# Side-chain changes in a minibinder against a bacterial protein

The starting design was a helical minibinder of 85 residues, modelled against a bacterial methylated-DNA-[protein]-cysteine S-methyltransferase DNA binding domain-containing protein. All structures and outcomes described here were computed predictions, not laboratory measurements.

Target sequence: MAHKTWNEKLNKVGNLPKVVKLNPKQIAKFKANTLAIPSPPEANELMAKIPKGRLNTINLMREKIAWRHKADSGCPITTGIFAWISSYAAEESRDLGKKRITPYWRTLKNGGELNPKYPGGIKQQQKALEEEGHTIIQKGKRFFVKDFEKKLVK

Starting binder sequence: VNEDNEAEEEIFGPLLSPKTKKIARSFRKHLKKGKKPLDFYDMVAAEIRKKRKLPKGVYAILRDAAKAGDYVAFALAYEFGVDDE

Computed backbone of the complex, before any changes:
């Protein structure tokens, strides 16, 4: 049985992106009156633009999504999931011989933390980041880019 | 089931296939009965493994969402990471 590839999943937009007007319980949770839900390709695009030597975080992506869609906030849940899907789609493209892939390793969890759910886990992301001149520090079981705020894209 | 999950369900339910909506509803019922969240994950993961070979990261994101009791995040991860429809 044929299954969708990661790149096919990444290109499934459905009714996204969209802006949702939140009810009172939702406003309390999201701290916003309106929430922008990105499409998967939009999240990938934002990750694809990060130049070598620069960094991104999920919250920075959410800010750009909110600004782009004129919403109070970008959705933290779907933004995180679509970034994760983008990472698997990128490695799939590399496996198919593509020379340029989305540089997903440059997109960190909030606080500059490495993401253990990316392909190859922490070890692979750390190697990629170190090759780009970043220093990785360990705090218990968690790994962070040293001084990551100074490296964030605008 | 906490208030954050119910608020999320109204927002994200329309993004889910019929199959994934059933999984979300089943997980919600499991949680309302006070059952262990990871028992639900174990059942779903076993069913997936019977049919597919998926990367460990897929199971990790599902497991983390289940452990948090976040049936909506679990359903979204299933929809975009597992479901072919």
């Amino acid at each position: 049985m044929a299954h969708k590839t990661w790149n096919e999943k990444l290109n499934k937009v459905g009714n996204l992106p969209k802006v949702v007007k939140l009810n009172p319980k939702q406003i309390a949770k999201f701290k916003a009156n309106t929430l922008a839900i990105p499409s998967p390709p939009e999240a990938n695009e934002l990750m694809a633009k990060i130049p070598k030597g620069r960094l991104n975080t999920i919250n920075l992506m959410r800010e750009k999504i909110a600004w782009r869609h004129k919403a109070d906030s970008g959705c933290p849940i779907t933004t995180g999931i679509f970034a994760w899907i983008s990472s698997y789609a990128a490695e799939e493209s590399r496996d198919l011989g593509k020379k340029r892939i989305t540089p997903y390793w440059r997109t960190l969890k909030n606080g500059g933390e490495l993401n253990p759910k990316y392909p190859g886990g922490i070890k692979q992301q750390q190697k990629a980041l170190e090759e780009e001149g970043h220093t990785i520090i360990q705090k218990g079981k968690r790994f962070f880019v040293k001084d990551f705020e100074k490296k964030l894209v605008k | 089931v906490n208030e954050d999950n119910e608020a999320e369900e109204e927002i994200f339910g329309p993004l889910l296939s019929p199959k994934t909506k059933k999984i979300a509803r089943s997980f919600r019922k499991h949680l309302k009965k006070g059952k262990k969240p990871l028992d639900f994950y174990d059942m779903v993961a076993a069913e997936i493994r019977k049919k597919r070979k998926l990367p460990k990261g897929v199971y990790a994101i599902l497991r983390d969402a289940a452990k948090a009791g976040d049936y909506v995040a679990f359903a979204l991860a299933y929809e975009f990471g597992v479901d072919d429809e």

The binder's first helix laid Ile11 and Phe12 on a largely hydrophobic target patch that included Val20, Leu22, Phe30 and Ile37. Binder Pro55, with Val58 and Ile61 in helix 4, covered the target's aromatic Trp6, Trp84 and Tyr88, while Phe80 in helix 5 met target Phe82 and Ile85. The binder's acidic tail ran along target His3, Lys4, Lys9 and Lys12.

Each trial altered the best design so far, called the parent sequence, and was compared with it.

## Trial 1

Serine in place of Thr20 made no appreciable difference to predicted complex formation. Neither small hydroxyl side chain made lasting contact with the target from this site in helix 2, and the parent sequence was kept.

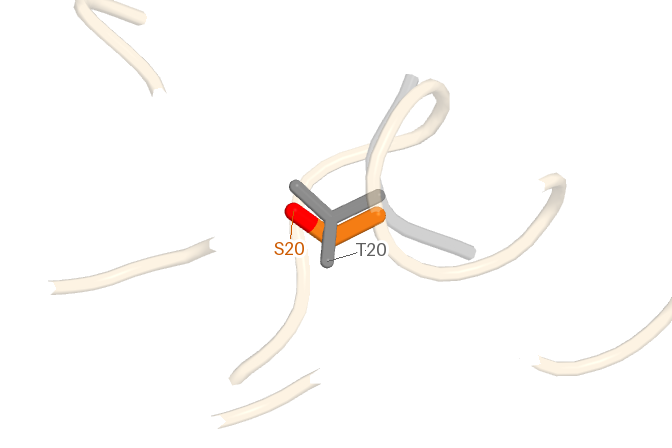
Serine in place of binder Thr20, with the old side chain gray and the new one orange; target residues, blue in other close-ups, were too distant to draw. Throughout, dashed lines are the polar contacts of just the one model drawn; the text counts only contacts that most of the models share.

## Trial 2

With leucine in place of Asp4, methionine in place of Gly57 and leucine in place of Phe80, the binder was predicted to grip far more loosely. Previously, Asp4 had rested on target Lys29, Phe80 had met target Phe82 and Ile85, and Gly57 had grazed target Trp84, Tyr88 and Lys117.

The variant could not be placed reliably, so its contacts were unknown. Methionine may have crowded helix 4, or leucine may have covered less surface than the phenylalanine ring.

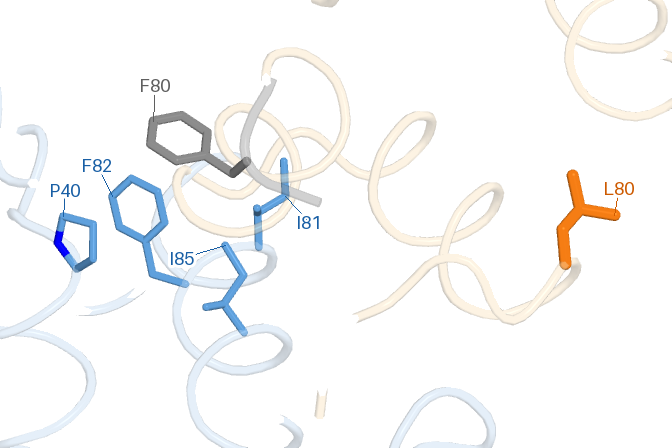
Leucine in place of binder Phe80, overlaid on the parent's pose beside target Pro40, Ile81, Phe82 and Ile85.

## Trial 3

According to the model, leucine in place of Ala7, tyrosine in place of Phe12 and isoleucine in place of Val82 likely enhanced binding. In helix 1, Leu7 kept alanine's backbone hydrogen bond to target Gln26 and added packing against target Lys25, Gln26 and Lys29. Such polar residues have hydrocarbon stems on which a leucine can rest.

Tyr12 retained target Ile37, Cys75 and Ile77 but gave up Phe30 and Thr78, while binder Ile82, like valine, only brushed target Lys9. Leu7 offered the most plausible explanation, though no change was tested alone. All three entered the parent sequence.

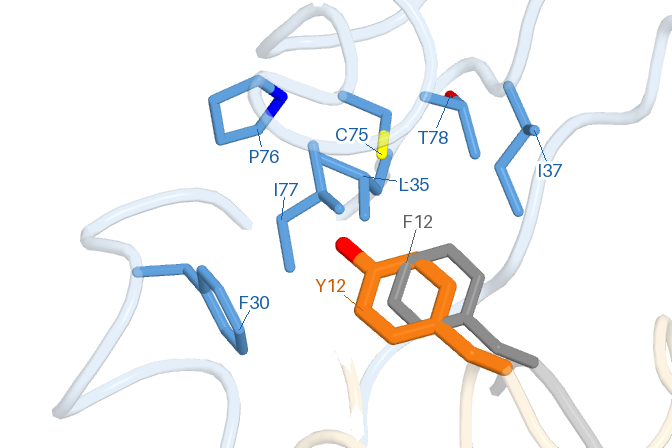
Tyrosine in place of binder Phe12, with target Phe30, Ile37, Cys75, Ile77 and Thr78.

## Trial 4

Modelling suggested that, with glutamine in place of both Ala60 and Ile61 and lysine in place of Ile82, the binder lost affinity. In helix 4, Gln60 settled against target Lys117, and Gln61 still reached target Trp84 and Lys117. Binder Lys82 skirted target Lys4 and Lys9.

A polar amide may have suited the tryptophan surface less well than isoleucine, and the added positive charge may have been repelled by the nearby lysines. The changes were dropped.

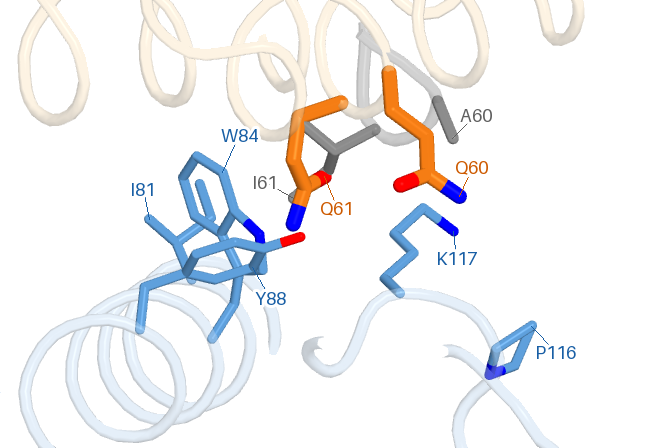
Glutamine in place of binder Ala60 and Ile61, near target Ile81, Trp84 and Lys117.

## Trial 5

The predicted consequence of phenylalanine in place of Gly81 was a gain in binding. Glycine, in helix 5, had offered only a backbone hydrogen bond to target Lys9. The new ring instead lay against target Trp6, Ile81, Trp84 and Ile85, and the neighbouring binder Phe80 gained contact with target Ile81.

The ring probably filled a hydrophobic hollow that glycine had left empty, shielding it from water. This lone change was carried forward into the parent sequence.

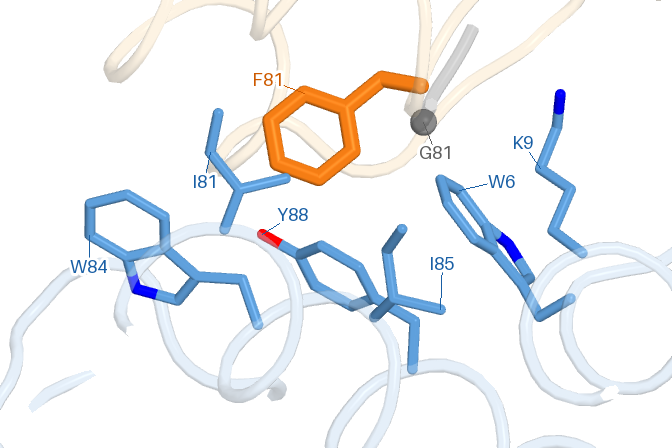
Phenylalanine in place of binder Gly81, among target Trp6, Ile81, Trp84 and Ile85.

## Trial 6

Once it had phenylalanine in place of Leu7 and asparagine in place of both Pro55 and Asp84, the binder was expected to hold the target more loosely. Phe7 lost leucine's contacts with target Lys25 and Phe30, and loop residue Asn55 kept target Tyr88 but not Trp6.

In the tail, Asp84 had hydrogen-bonded to target His3 and the Lys4 backbone and formed a salt bridge with Lys9. Neutral asparagine did none of this. Any of these losses could have contributed, and the parent sequence stayed.

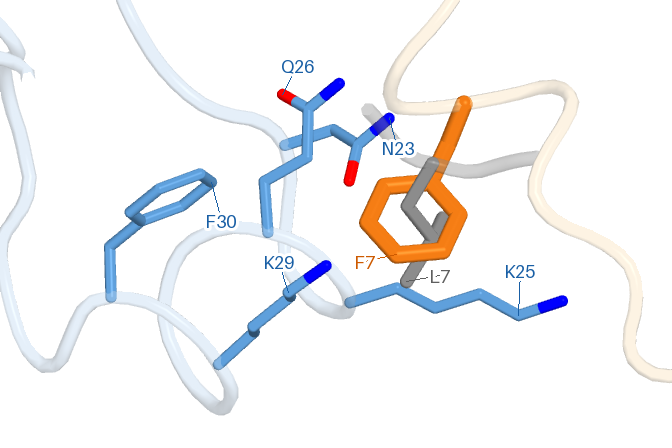
Phenylalanine in place of binder Leu7, beside target Lys25, Gln26, Lys29 and Phe30.

## Trial 7

Valine in place of Pro55, proline in place of Ala77 and methionine in place of Asp84 likely diminished binding, the model indicated. Val55 lost target Trp6, and uncharged Met84 gave up aspartate's polar links to target His3, Lys4 and Lys9. Pro77 packed more closely on target Ile81, but proline lacks a backbone amide hydrogen and may have strained helix 5. None was kept.

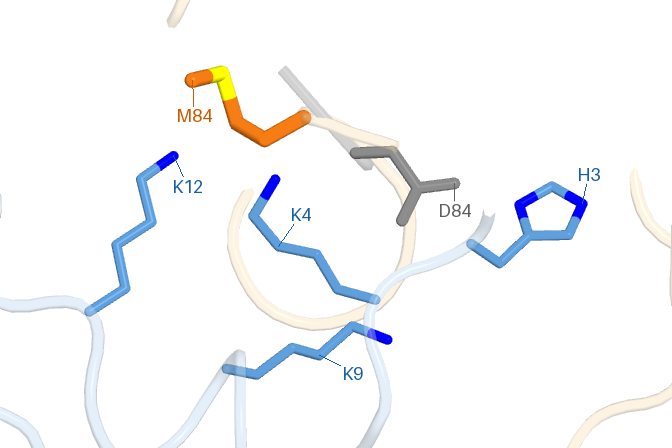
Methionine in place of binder Asp84, with target His3, Lys4, Lys9 and Lys12.

## Trial 8

With glutamine in place of Arg52, the binder roughly retained its modelled affinity. This loop residue still leaned on target His3 but no longer hydrogen-bonded to it. The backbone of binder Lys51 picked up a bond to that histidine, perhaps compensating. The parent sequence kept arginine.

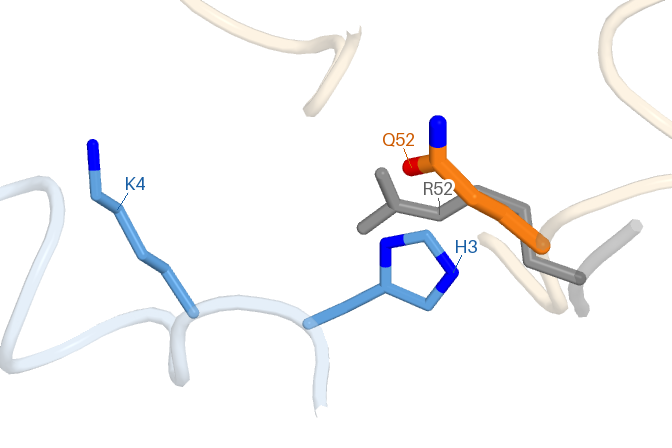
Glutamine in place of binder Arg52, next to target His3 and Lys4.

## Trial 9

Valine in place of Ile11 had little consequence for predicted complex formation. The shorter side chain in helix 1 stayed on target Leu22 and Gln26 and exchanged Val20 for Phe30. The patch apparently accepted either branched hydrophobic residue, and isoleucine remained.

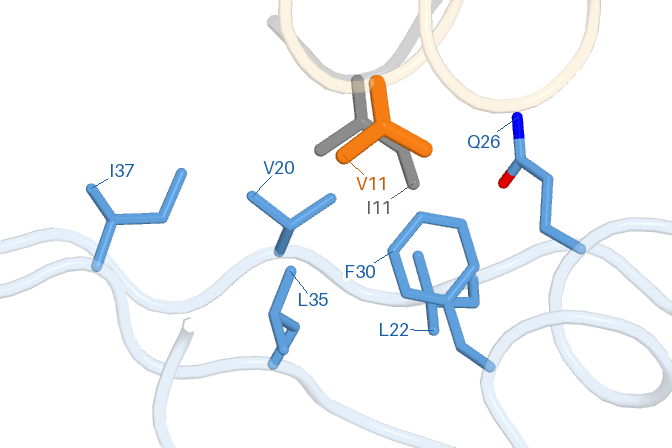
Valine in place of binder Ile11, with target Val20, Leu22, Gln26 and Phe30.

## Trial 10

Given asparagine in place of Glu10, the binder was predicted to grip about as tightly as the parent sequence. The shorter, neutral side chain preserved the hydrogen bond to target Gln26 and lost the one to Asn23. That bond may have been worth little because water competes for such partners. The change was not adopted.

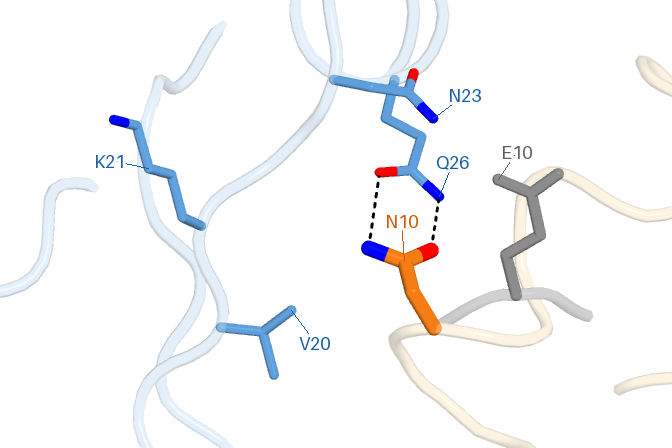
Asparagine in place of binder Glu10, near target Asn23 and Gln26.

## Trial 11

By the model's account, phenylalanine in place of Ile61, valine in place of Phe81 and aspartate in place of Ile82 likely weakened binding greatly. Val81 still touched target Trp6 and Trp84 but no longer reached Ile81 or Ile85. Binder Phe61 added contact with target Ile81, binder Asp82 found no stable partner, and the whole binder shifted.

Partly emptying the hollow around binder position 81 was a plausible cause, in keeping with trial 5, although the other changes could have contributed. The variant was discarded.

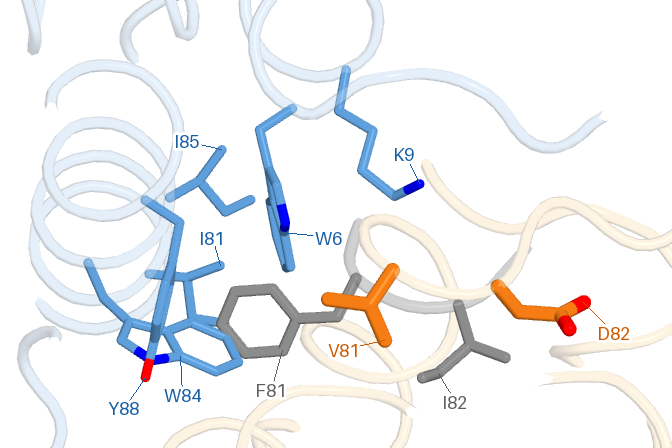
Valine in place of binder Phe81 and aspartate in place of Ile82, with target Trp6, Lys9, Trp84 and Ile85.

## Trial 12

Modelling suggested that glutamine in place of Pro55, alanine in place of Val58 and serine in place of Glu85 cost the binder a great deal of affinity. Val58 had packed against target Trp6 and Tyr88, with a backbone hydrogen bond to the latter, whereas alanine scarcely reached the tyrosine.

Gln55 kept proline's aromatic partners, and Ser85 kept the backbone bond to target Lys12. Reduced cover of the aromatic rings was therefore a reasonable suspect, alongside the tail's lost charge. The parent sequence stood.

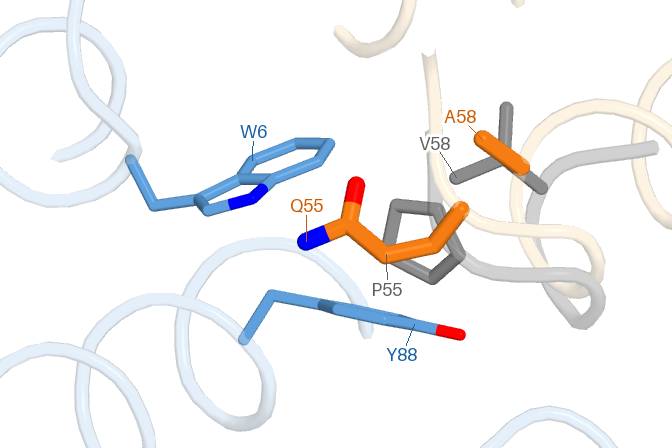
Glutamine in place of binder Pro55 and alanine in place of Val58, beside target Trp6 and Tyr88.

## Trial 13

For valine in place of Glu8, the computed effect on complex formation was negligible. Glutamate had rested on target Phe30, and valine touched both Phe30 and Lys29. This helix 1 position seemed not to need a negative charge, but the change was not retained.

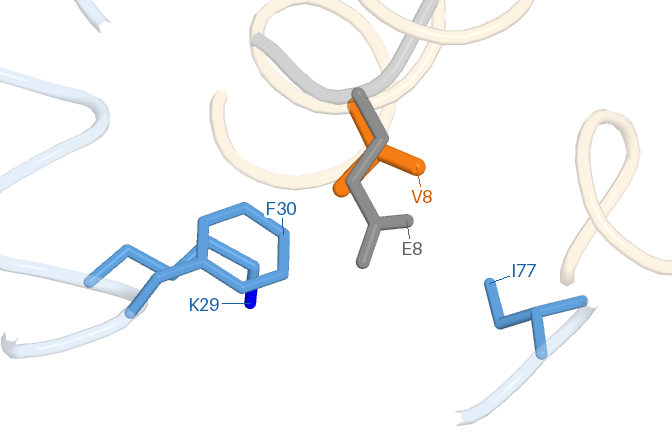
Valine in place of binder Glu8, with target Lys29, Phe30 and Ile77.

## Trial 14

With methionine in place of Ile61 and tryptophan in place of both Phe80 and Phe81, the predicted grip was far looser. Met61 kept isoleucine's partners. Trp80 reached target Leu16, Pro40 and Ile85 and bonded to the Lys12 backbone, while binder Trp81 added target Tyr88. Both tryptophans lost target Ile81.

The contacts did not readily explain so large a drop, although adjacent bulky rings may have fitted poorly. The changes were set aside.

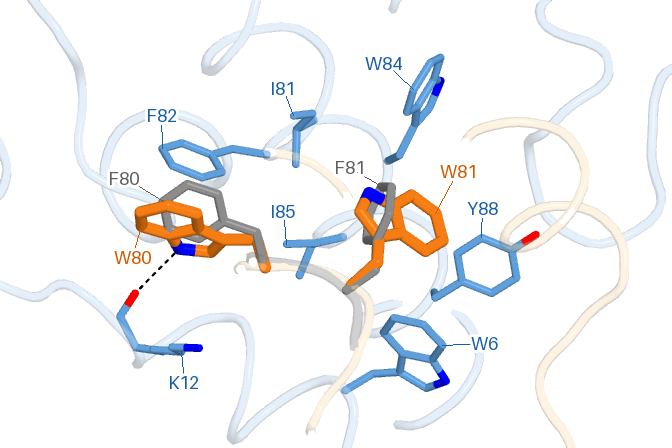
Tryptophan in place of binder Phe80 and Phe81, among target Trp6, Ile81, Phe82, Trp84 and Ile85.

## Trial 15

The model indicated that lysine in place of Glu10, proline in place of Arg52 and methionine in place of Ile61 likely diminished binding sharply. Lys10 lost the hydrogen bonds to target Asn23 and Gln26, Pro52 lost that to target His3, and Met61 traded target Lys117 for Ile81.

Milder changes at positions 10 and 52 had been tolerated. The cost here may have come from reversing a charge near a lysine-rich surface, constraining the loop, or replacing isoleucine with a more flexible chain. None went forward.

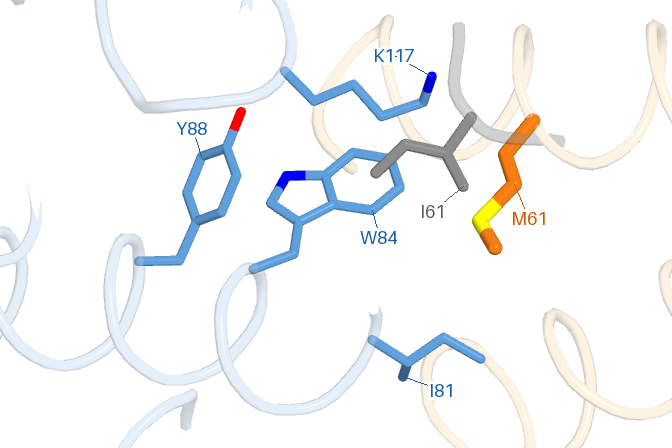
Methionine in place of binder Ile61, with target Ile81, Trp84, Tyr88 and Lys117.

## Trial 16

Upon receiving phenylalanine in place of Leu7, serine in place of Val58 and aspartate in place of Glu85, the binder lost much of its modelled affinity. Phe7 again missed target Phe30, and Asp85 lost the backbone bond to target Lys12. Small, polar Ser58 only skimmed target Trp6 and Tyr88, echoing alanine in trial 12 and suggesting a need for hydrophobic bulk there. The parent sequence was unchanged.

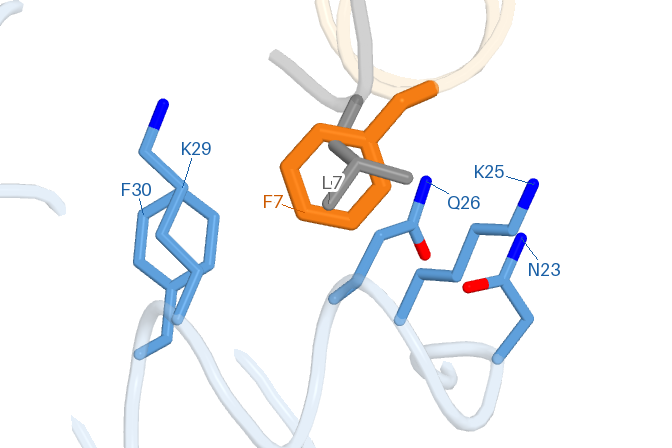
Phenylalanine in place of binder Leu7, near target Asn23, Lys25, Gln26, Lys29 and Phe30.

## Trial 17

Tryptophan in place of Ala60 left predicted complex formation about the same. The large ring kept alanine's contact with target Lys117 and extended to Pro116. Lying along this target loop, it perhaps buried too little surface to matter, and alanine stayed.

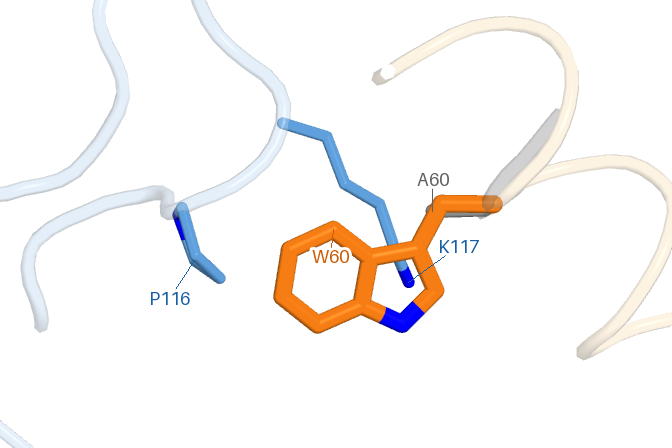
Tryptophan in place of binder Ala60, beside target Pro116 and Lys117.

## Trial 18

With asparagine in place of Leu15, tyrosine in place of Asp64 and glutamate in place of Asp84, the binder was expected to hold on far more weakly. Asn15 exchanged hydrophobic packing on target Ile37 for a hydrogen bond to Lys18. Tyr64 touched target Lys117 but could not reproduce aspartate's salt bridge.

Glu84 preserved most of aspartate's interactions, including the bridge to target Lys9, so the other two changes seemed likelier causes. All were dropped.

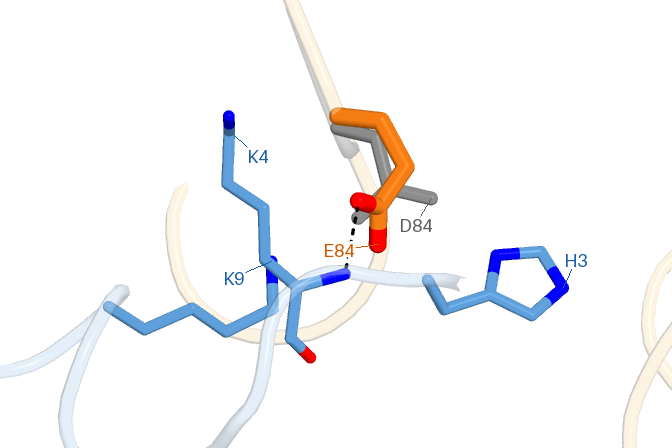
Glutamate in place of binder Asp84, with target His3, Lys4 and Lys9.

## Trial 19

Judging from the model, serine in place of Ala77 likely had little effect on binding. Both small residues in helix 5 made only glancing contact with target Ile81, and the hydroxyl gained no target partner. The parent sequence was kept.

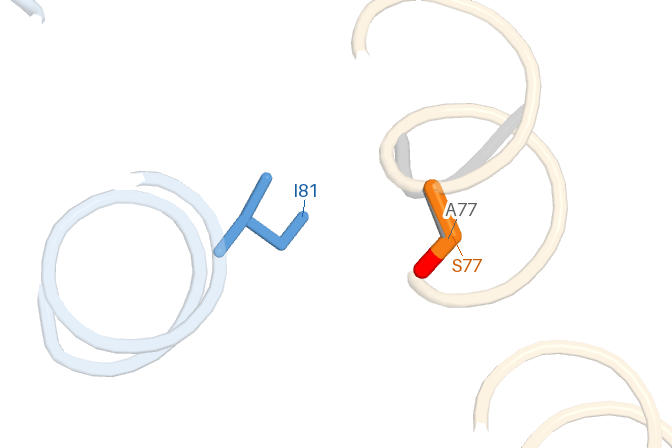
Serine in place of binder Ala77, near target Ile81.

## The resulting design and the target's preferences

The best design overall came from trial 5 and was predicted to bind better than the start, with a confidently modelled interface. It carried leucine in place of Ala7, tyrosine in place of Phe12, phenylalanine in place of Gly81 and isoleucine in place of Val82.

Final binder sequence: VNEDNELEEEIYGPLLSPKTKKIARSFRKHLKKGKKPLDFYDMVAAEIRKKRKLPKGVYAILRDAAKAGDYVAFALAYEFFIDDE

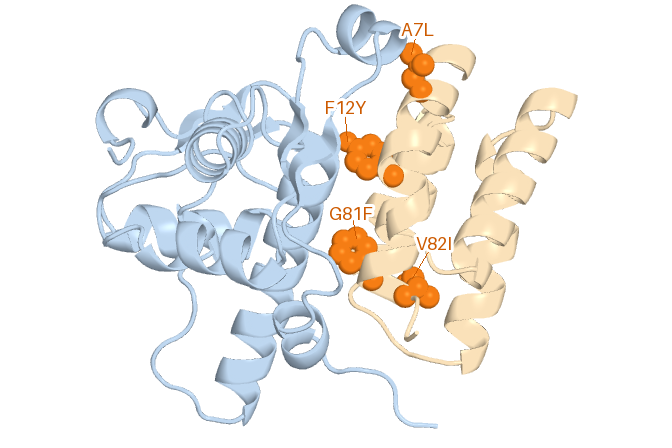
The final complex, with the target pale blue, the binder pale orange and the side chains that differ from the start as orange spheres.

The predictions most clearly favored phenylalanine at binder position 81, against target Trp6, Ile81, Trp84 and Ile85. Around it they favored hydrophobic packing by binder Pro55, Val58, Ile61 and Phe80. On helix 1 they favored Leu7, an aromatic residue at 12 and Leu15, with either isoleucine or valine at 11. Acidic residues at binder positions 64 and 84 complemented target Lys117 and Lys9. Apart from positions 81 and 11, these preferences were inferred from contacts and grouped changes.

The single changes at binder positions 8, 10, 20, 52, 60 and 77 made little predicted difference, even when they added contact. The predictions disfavored combinations that shrank Val58 or Phe81, replaced Ile61 or Pro55, put tryptophan at both 80 and 81, or removed the acids facing the target's lysines. Overall, they favored closely fitted hydrophobic side chains on the target's aromatic surface, bordered by negative charge.